Substitutions in a nanobody directed at an AP4A hydrolase

The surface covered by the nanobody lay at one edge of the AP4A hydrolase from an unclassified Microgenomates group organism, where several β-strands meet the end of the C-terminal helix. It combined hydrophobic side chains with a few charged ones. All structures and outcomes described here were computed, and none was measured in the laboratory.

Target sequence: MRRVFSAGGAVFKIDRGETLWLIYRAKPSELYPEEIWRLPKGVIDQGESTESAAVREVQEETGVKAEVVKKIVDQRLVFKPRGESEKLFKVVSYFLMRGISEPDNPFSGEETAEVAWRSYKEARQRLSYAGEKKVLDLAAQLV

Starting nanobody sequence: QVQLQESGGGLVQPGGSLRLSCAASGTIRRLNLGGWYRQAPGKERELVASIYFIGEIDYAESVEGRFTISRDNVKNTLYLQMNSLKPEDTAMYYCRDIFTGSWGQGTQVTVSS

Backbone model:
């Protein structure tokens, strides 16, 4: 069983007194043709700390520079990815993060179709995965 | 804009106590996510204690059991009670509104005999 360690975060900013949360829509693919909204995260590089990976992956997926505030949770998953024959054991370390700066115009990346800042309620509704909704719930309690 | 003003620093003997205060003003609401940091000469600024919206608190290992962070939401003020002070606690202490990223100007704490 393959093991993957990832890091990412629930990134907040303040806009005119309101707290907004960073989510992104993944580019559709043959295996995932549906609309998928996610929290930014990705695989931890060799020799990289989980915090550094979270900061890097947030910037890579969304163009947002962010700082880590606090560890929220480690989420452990076992599943068989679409188009693969072997189960995957995945651990995702999620951090509460504060957005520092943003790209000037709509971000477009290799895996990212759209980036959005939404209220807690709207971000929670929009996120595609229950586990990530739970991460957002925990993050929102801290701010 | 949040404005943060620390007070309560000073000179104290080892084993003594000080209480730092951080008054927040400006257009911001309550100090929901706040922290105290310190910076000794020649060292990087380090987190000492933080308090979150729901009241959860984190402490640096070096101060656990000796320092207490608290918040007065009516006064919009963050406190750091420092007991059993040691010479290695000597530093400039900064209040931070972690939610907005704003820093105070700092208050000096000096622990020497």
């Amino acid at each position: 069983m393959r093991r993957v360690f990832s890091a990412g975060g629930a990134v907040f900013k303040i806009d005119r007194g309101e707290t907004l949360w960073l989510i992104y829509r993944a580019k559709p693919s043959e295996l995932y043709p549906e609309e998928i909204w996610r929290l930014p995260k990705g695989v931890i590089d060799q020799g990289e700390s989980t915090e550094s990976a979270a900061v890097r992956e947030v910037q890579e997926e969304t163009g947002v520079k962010a700082e880590v505030v606090k560890k929220i949770v480690d989420q452990r998953l076992v599943f068989k990815p679409r188009g693969e024959s072997e189960k995957l054991f995945k651990v995702v370390s999620y951090f509460l993060m504060r957005g520092i700066s943003e790209p000037d115009n709509p971000f477009s990346g290799e895996e990212t179709a759209e980036v959005a800042w939404r209220s807690y309620k709207e971000a929670r509704q929009r996120l595609s995965y229950a586990g990530e909704k739970k991460v957002l719930d925990l993050a929102a309690q801290l701010v | 804009q949040v404005q943060l003003q620390e007070s309560g620093g000073g000179l104290v003997q080892p084993g003594g106590s000080l209480r730092l205060s951080c008054a927040a003003s400006g257009t911001i609401r309550r100090l929901n996510l706040g922290g105290w940091y310190r910076q000794a000469p020649g060292k990087e600024r380090e987190l000492v204690a933080s308090i979150y919206f729901i009241g959860e608190i984190d402490y640096a290992e070096s101060v656990e059991g000796r320092f207490t962070i608290s918040r007065d939401n009516v006064k919009n003020t963050l406190y750091l009670q420092m007991n059993s002070l040691k010479p290695e606690d000597t530093a400039m202490y900064y209040c931070r509104d972690i939610f907005t990223g704003s820093w105070g100007q700092g208050t000096q704490v000096t622990v020497s005999s």

Residues are numbered sequentially along each chain, without an antibody numbering scheme. Each variant was built from and compared with the template, meaning the best design up to that point, which stayed the same unless a replacement is stated.

The first variant had lysine in place of Tyr52 and leucine in place of Ile54, both in CDR2, and aspartate in place of Thr100 in CDR3. Tyr52 had rested against target Lys70 and Leu142, and Ile54 against target Gln141, while Thr100 had touched target Ile14 and hydrogen-bonded to target Arg98 through the backbone. Together the substitutions were predicted to diminish binding sharply, and no reliable docking emerged. A positive charge beside target Lys70 was one plausible cause, although the three effects could not be separated.

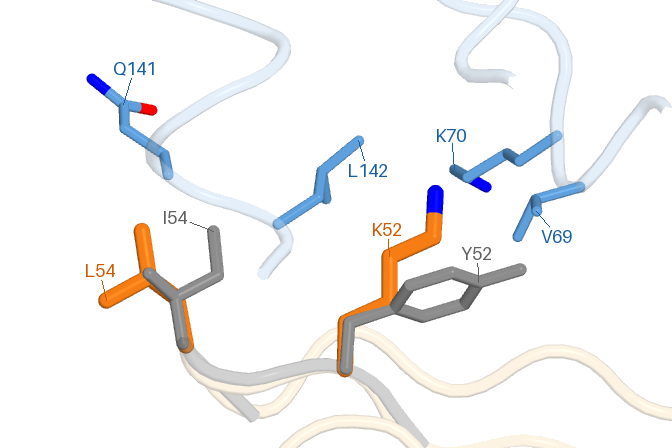
Lys52 and Leu54 laid onto the template's pose near target Val69, Lys70, Gln141 and Leu142, with old side chains gray, new ones orange and target residues blue. The close-ups each come from a single predicted structure, whose polar contacts are dashed; the text counts only contacts that most of the models share.

Tryptophan in place of Arg29, a CDR1 residue with no consistent target contact, was combined with asparagine in place of Thr100, the neighbor of target Ile14 and Arg98. The modelled interaction became much weaker, and the nanobody could not be placed with confidence. The contacts did not reveal whether the bulky indole or the changed CDR3 residue was responsible.

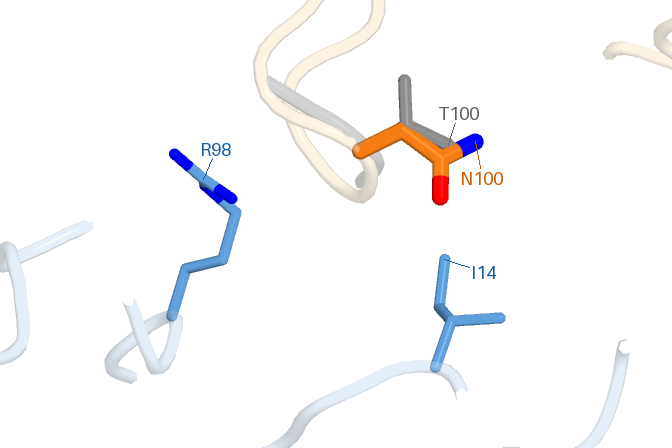
Asn100 laid onto the template's pose near target Ile14 and Arg98.

Arginine in place of Thr100 was then tested alone, at the same site between target Ile14 and Arg98. Predicted binding was essentially unchanged. Arg100 still lay against Ile14, presumably through the aliphatic part of its side chain, but the backbone hydrogen bond was absent. Threonine was evidently not essential here, and the template was retained.

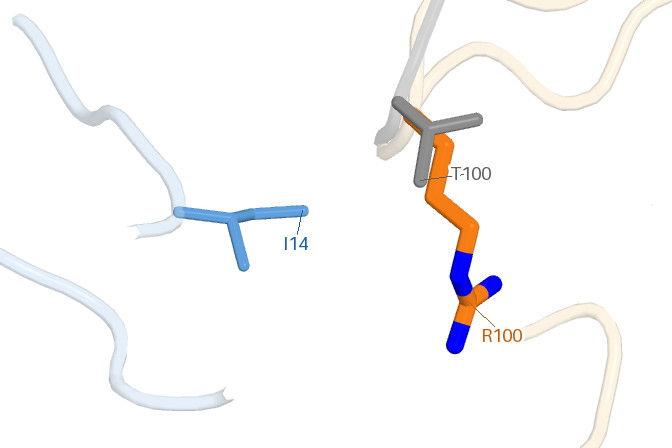
Arginine in place of Thr100, beside target Ile14.

The next variant carried leucine in place of Phe99, whose ring had reached from CDR3 to target Phe12, Ile14, Thr19 and Val143. This substitution was predicted to boost binding, and the variant became the template. Leu99 kept the three hydrophobic partners and gave up Thr19, while binder Thr100 lost its contact with Ile14. The smaller, more flexible side chain may have fitted this nonpolar patch better than a rigid ring, even though it reached less of the target.

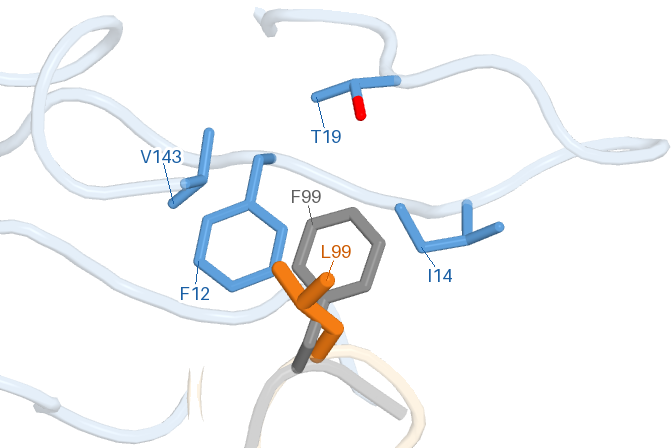
Leucine in place of Phe99, among target Phe12, Ile14, Thr19 and Val143.

Proline was introduced in place of Ile54, which had leaned on target Gln141 at the end of the helix. It was predicted to destabilize the complex severely, leaving no dependable pose. Proline lacks an amide hydrogen and restricts the backbone, so it may have distorted CDR2 right beside the backbone hydrogen bond between binder Phe53 and target Leu142.

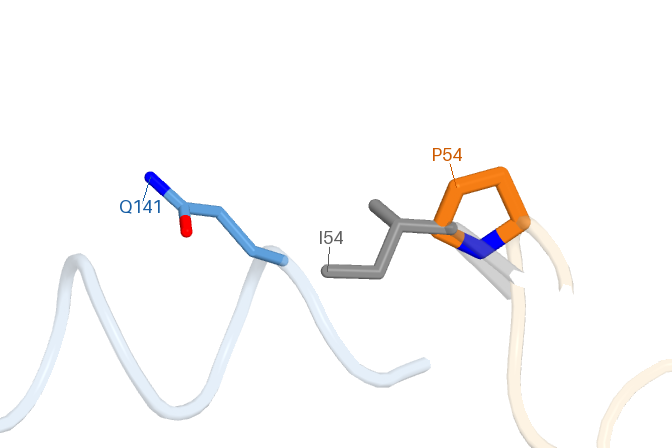
Proline in place of Ile54, near target Gln141.

Another variant combined isoleucine in place of Leu33, aspartate in place of Tyr52 and tryptophan in place of Gly101. Leu33, in CDR1, had only grazed target Phe12, Val69, Leu96, Leu142 and Val143. Tyr52 had covered target Lys70 and Leu142, and Gly101 had just reached target Arg98. Predicted binding fell steeply, and no convincing arrangement was found. Any attraction between aspartate and Lys70 apparently failed to offset the lost ring, the added bulk at position 101 or the altered branching at position 33.

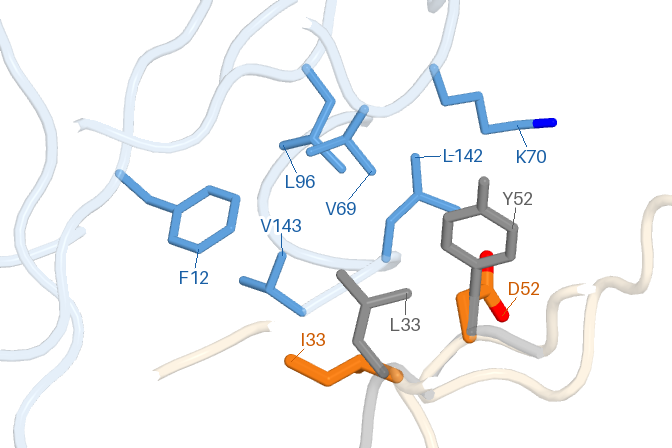
Asp52 and Ile33 laid onto the template's pose near target Phe12, Val69, Lys70, Leu96, Leu142 and Val143.

Within CDR3, asparagine in place of Ile98 was paired with valine in place of Leu99. The original residues had contacted target Val69 and the target's Phe12, Ile14 and Val143 patch, respectively. The modelled interaction weakened greatly, with no trustworthy pose. Making one side chain polar and shortening the other probably left this hydrophobic surface poorly covered.

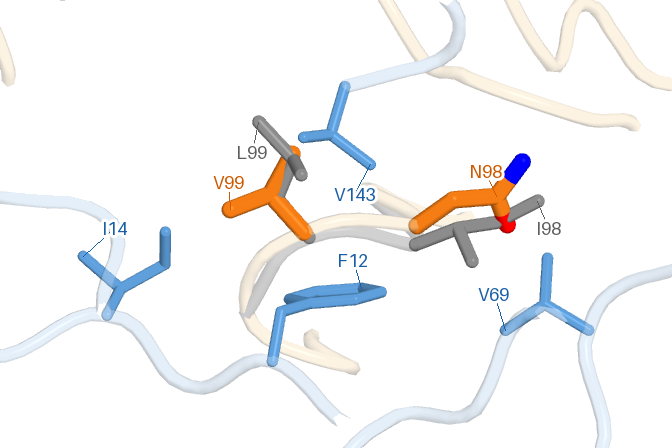
Asn98 and Val99 laid onto the template's pose near target Phe12, Ile14, Val69 and Val143.

Lysine in place of Tyr52 was tested again, now with lysine in place of Arg96 and leucine in place of Ile98. Besides the tyrosine's contacts with target Lys70 and Leu142, this affected the salt bridge from binder Arg96 to target Glu67 and the packing of binder Ile98 on target Val69. The set was predicted to destabilize the complex markedly, and its geometry was left uncertain. Two substitutions were conservative, so suspicion fell on Lys52, which it shared with the first variant.

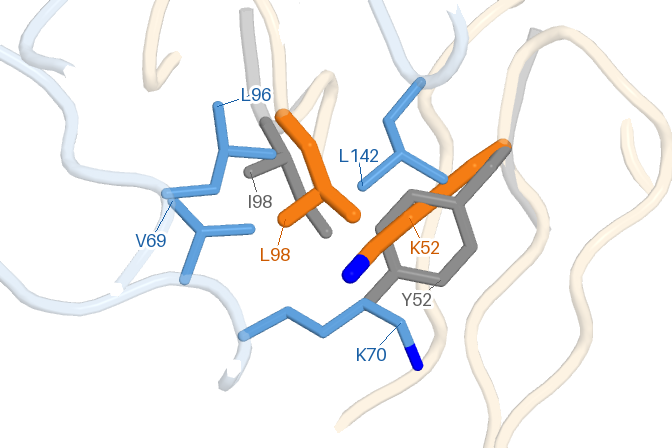
Lys52 and Leu98 laid onto the template's pose near target Val69, Lys70, Leu96 and Leu142.

A further variant had arginine in place of Tyr52, threonine in place of Ile54 and glutamate in place of Gly101. These positions had faced target Lys70 and Leu142, target Gln141 and, marginally, target Arg98. Binding was predicted to diminish greatly, again without a credible docking. Positive, negative and now larger positive side chains had each replaced the ring in a poorly scoring variant, but always alongside other substitutions.

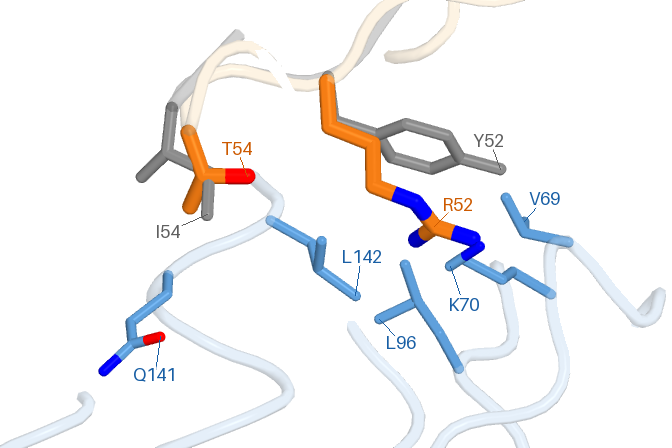
Arg52 and Thr54 laid onto the template's pose near target Val69, Lys70, Leu96, Gln141 and Leu142.

Serine in place of Tyr52 altered only the side chain lying against target Lys70 and Leu142. The modelled interaction became far weaker, and no settled pose remained. Since serine is uncharged and retains a hydroxyl group, the likeliest cause was loss of the aromatic surface, which can cover both a leucine and the hydrocarbon stem of a lysine. That loss would also account for the earlier results at this position.

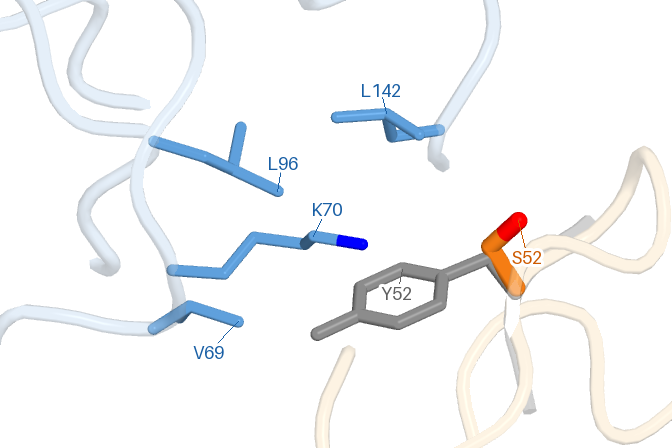
Serine in place of Tyr52, near target Val69, Lys70, Leu96 and Leu142.

Alanine in place of Leu33 was combined with asparagine in place of Ile54. The leucine had made only glancing contacts across the hydrophobic surface, and the isoleucine had packed on target Gln141. The pair was predicted to stabilize the complex and was carried into the template. Asn54 kept that packing and added a backbone-to-backbone hydrogen bond with Gln141, while Ala33 merely brushed target Leu142. Binder Tyr52 gained contact with target Val69, and binder Glu56 with Leu142. In CDR3, the backbone hydrogen bond to target Arg98 passed from Thr100 to Ile98, Ile98 left Val69, and Leu99 left target Phe12. A smaller residue 33 and a more accommodating backbone at 54 may have let CDR2 sit closer, but neither substitution was tested alone.

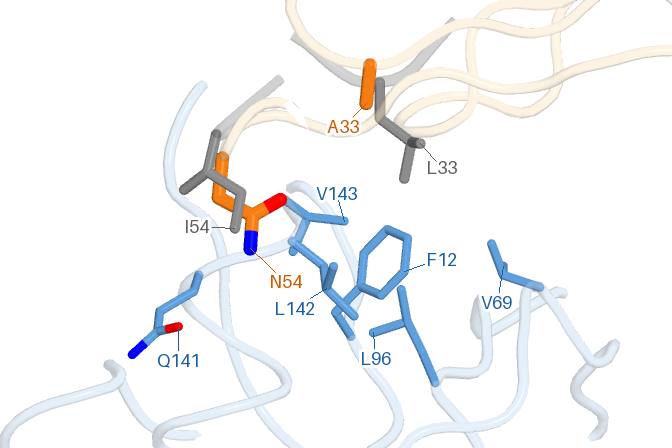
Asn54 and Ala33, near target Phe12, Val69, Leu96, Gln141, Leu142 and Val143.

Serine was next put in place of binder Ile98, whose main contact in this template was the backbone hydrogen bond to target Arg98. Predicted binding dropped sharply, and the nanobody had no well-defined position. Serine could in principle make the same bond, so the isoleucine side chain probably mattered, either by shielding the nearby hydrophobic surface or by shaping CDR3.

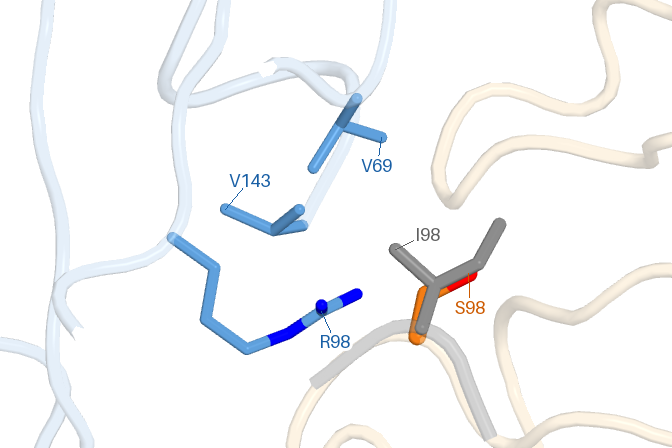
Ser98 of the binder laid onto the template's pose near target Val69, Arg98 and Val143.

The following variant had arginine in place of Asn32, phenylalanine in place of Tyr52 and serine in place of Glu56. Asn32 had lacked a stable contact, Tyr52 had touched target Val69, Lys70 and Leu142, and Glu56 had formed a salt bridge with Lys70 while resting on Leu142. The modelled interaction got stronger, and this variant became the template. Arg32 hydrogen-bonded to the backbone of target Val143, Phe52 added target Leu96 to its partners, and Ser56 only skimmed Leu142. In CDR3, Ile98 returned to Val69, Leu99 returned to target Phe12, and Thr100 took back the hydrogen bond to target Arg98. Val143 ends the target chain, where a free carboxylate would suit arginine, although the gain could not be assigned to one substitution. The Glu56 salt bridge was dispensable in this setting, perhaps because binder Asp58 still paired with Lys70.

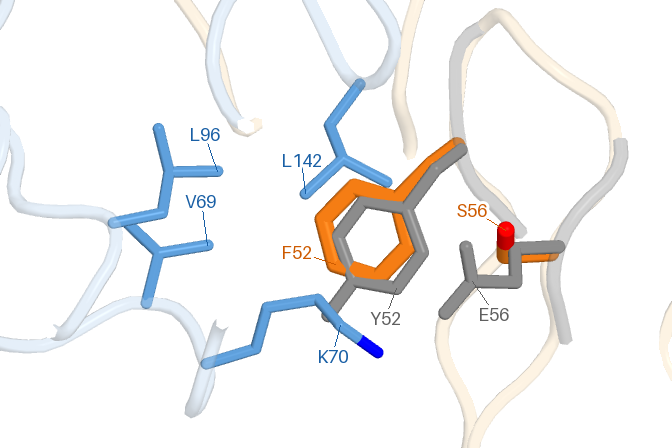
Phe52 and Ser56, near target Val69, Lys70, Leu96 and Leu142.

Aspartate in place of Asn54 was tested with asparagine in place of Arg96 and leucine in place of Ile98. Asn54 had bonded to target Gln141, Arg96 had paired with target Glu67 despite lying near the like-charged target Arg98, and Ile98 had touched target Val69. The combination was predicted to diminish binding substantially. Asp54 preserved the Gln141 contacts, and Leu98 touched target Phe12, Val69 and Val143 and took over the backbone bond to Arg98 from binder Thr100. However, Asn96 made no salt bridge, and binder Phe52 lost Val69. The missing ion pair was a likely cause, though a negative charge near the C-terminal end of the helix could also have been unfavorable.

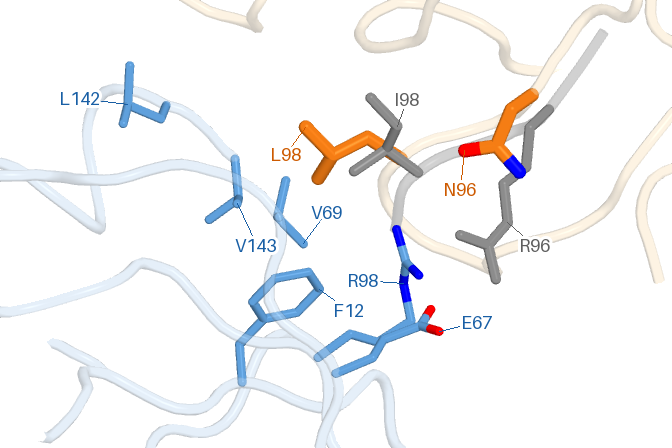
Leu98 and Asn96 of the binder, near target Phe12, Glu67, Val69, Arg98, Leu142 and Val143.

Histidine in place of Arg29, glycine in place of Phe53 and leucine in place of Ile98 were introduced together. Arg29 had no regular partner, Phe53 had packed on target Val143 and shared a backbone hydrogen bond with target Leu142, and Ile98 had met target Val69. The modelled interaction stayed about as strong, and the substitutions were not kept. Gly53 maintained the hydrogen bond, Leu98 maintained the Val69 contact, and His29 reached target Ile14. Position 53 thus seemed to act mainly through its backbone, unless the histidine compensated for the missing ring.

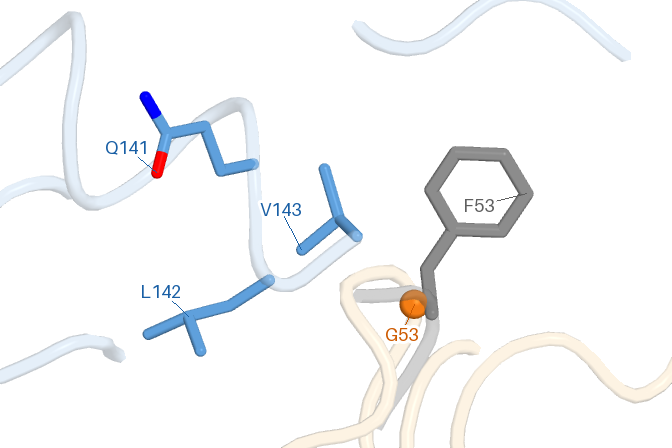
Glycine in place of Phe53, near target Gln141, Leu142 and Val143.

Tyrosine in place of Phe52 was paired with leucine in place of Ile98. Both original residues had touched target Val69, and Phe52 also lay against target Lys70, Leu96 and Leu142. No appreciable change in binding was predicted, so the template stood. Tyr52 lost only the Leu96 contact, and Leu98 remained on Val69. Either aromatic residue and either aliphatic isomer appeared acceptable, which suggested that Leu98 had not caused the earlier losses.

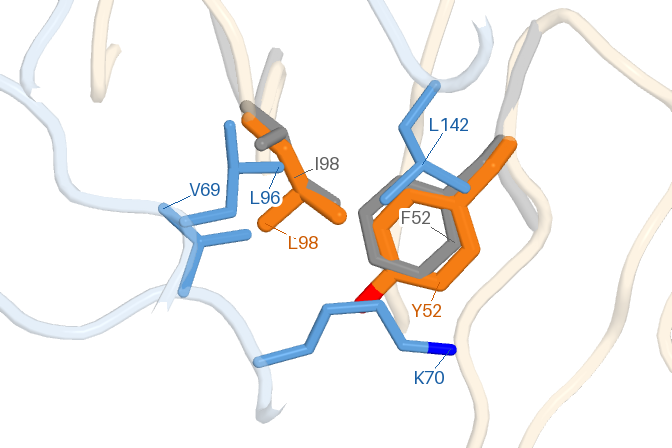
Tyr52 and Leu98 of the binder, near target Val69, Lys70, Leu96 and Leu142.

Methionine was placed alone in place of Asn54, which had both packed on target Gln141 and hydrogen-bonded to its backbone. This was predicted to destabilize the complex strongly. Met54 still touched Gln141, but the hydrogen bond was gone, as it had been with isoleucine. Asparagine and aspartate, which both supported the bond, readily adopt turn conformations, so the side chain may have acted by positioning the CDR2 backbone.

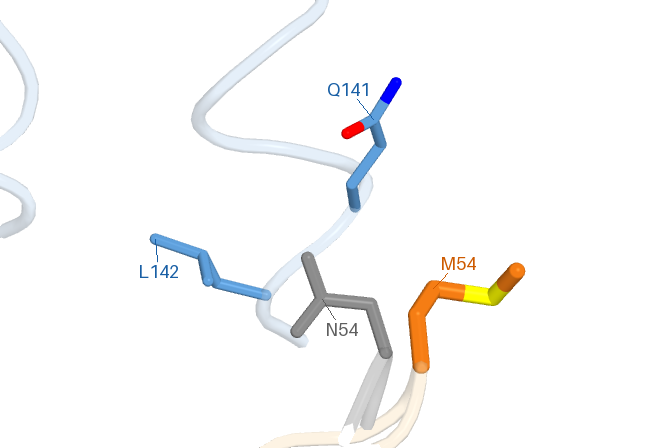
Methionine in place of Asn54, near target Gln141 and Leu142.

The best design overall carried Arg32, Ala33, Phe52, Asn54, Ser56 and Leu99. It had a confidently modelled interface and was predicted to bind far more strongly than the starting nanobody.

Final nanobody sequence: QVQLQESGGGLVQPGGSLRLSCAASGTIRRLRAGGWYRQAPGKERELVASIFFNGSIDYAESVEGRFTISRDNVKNTLYLQMNSLKPEDTAMYYCRDILTGSWGQGTQVTVSS

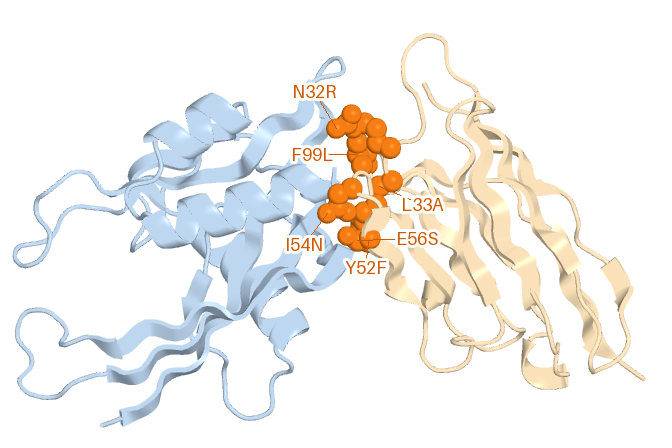
The whole final complex, with the target pale blue, the binder pale orange and side chains that differ from the start shown as orange spheres.

The predictions favored a binder that covered the target's hydrophobic surface and hydrogen-bonded to the backbone at its C-terminus. Coverage came from an aromatic residue at binder position 52 over target Val69, Lys70 and Leu142, isoleucine or leucine at 98 on Val69, and leucine in preference to phenylalanine at 99 against target Phe12, Ile14 and Val143. The hydrogen bonds came from Asn54 to target Gln141, the backbone of residue 53 to Leu142, and Arg32 to Val143. Binder Arg96 and Asp58 supplied salt bridges to target Glu67 and Lys70, although neither was varied alone. Small residues at 33 and 56 accompanied predicted gains, and position 100 tolerated arginine. The predictions argued against small or charged residues at 52, polar residues at 98, proline or methionine at 54 and, less certainly, removal of the positive charge at 96.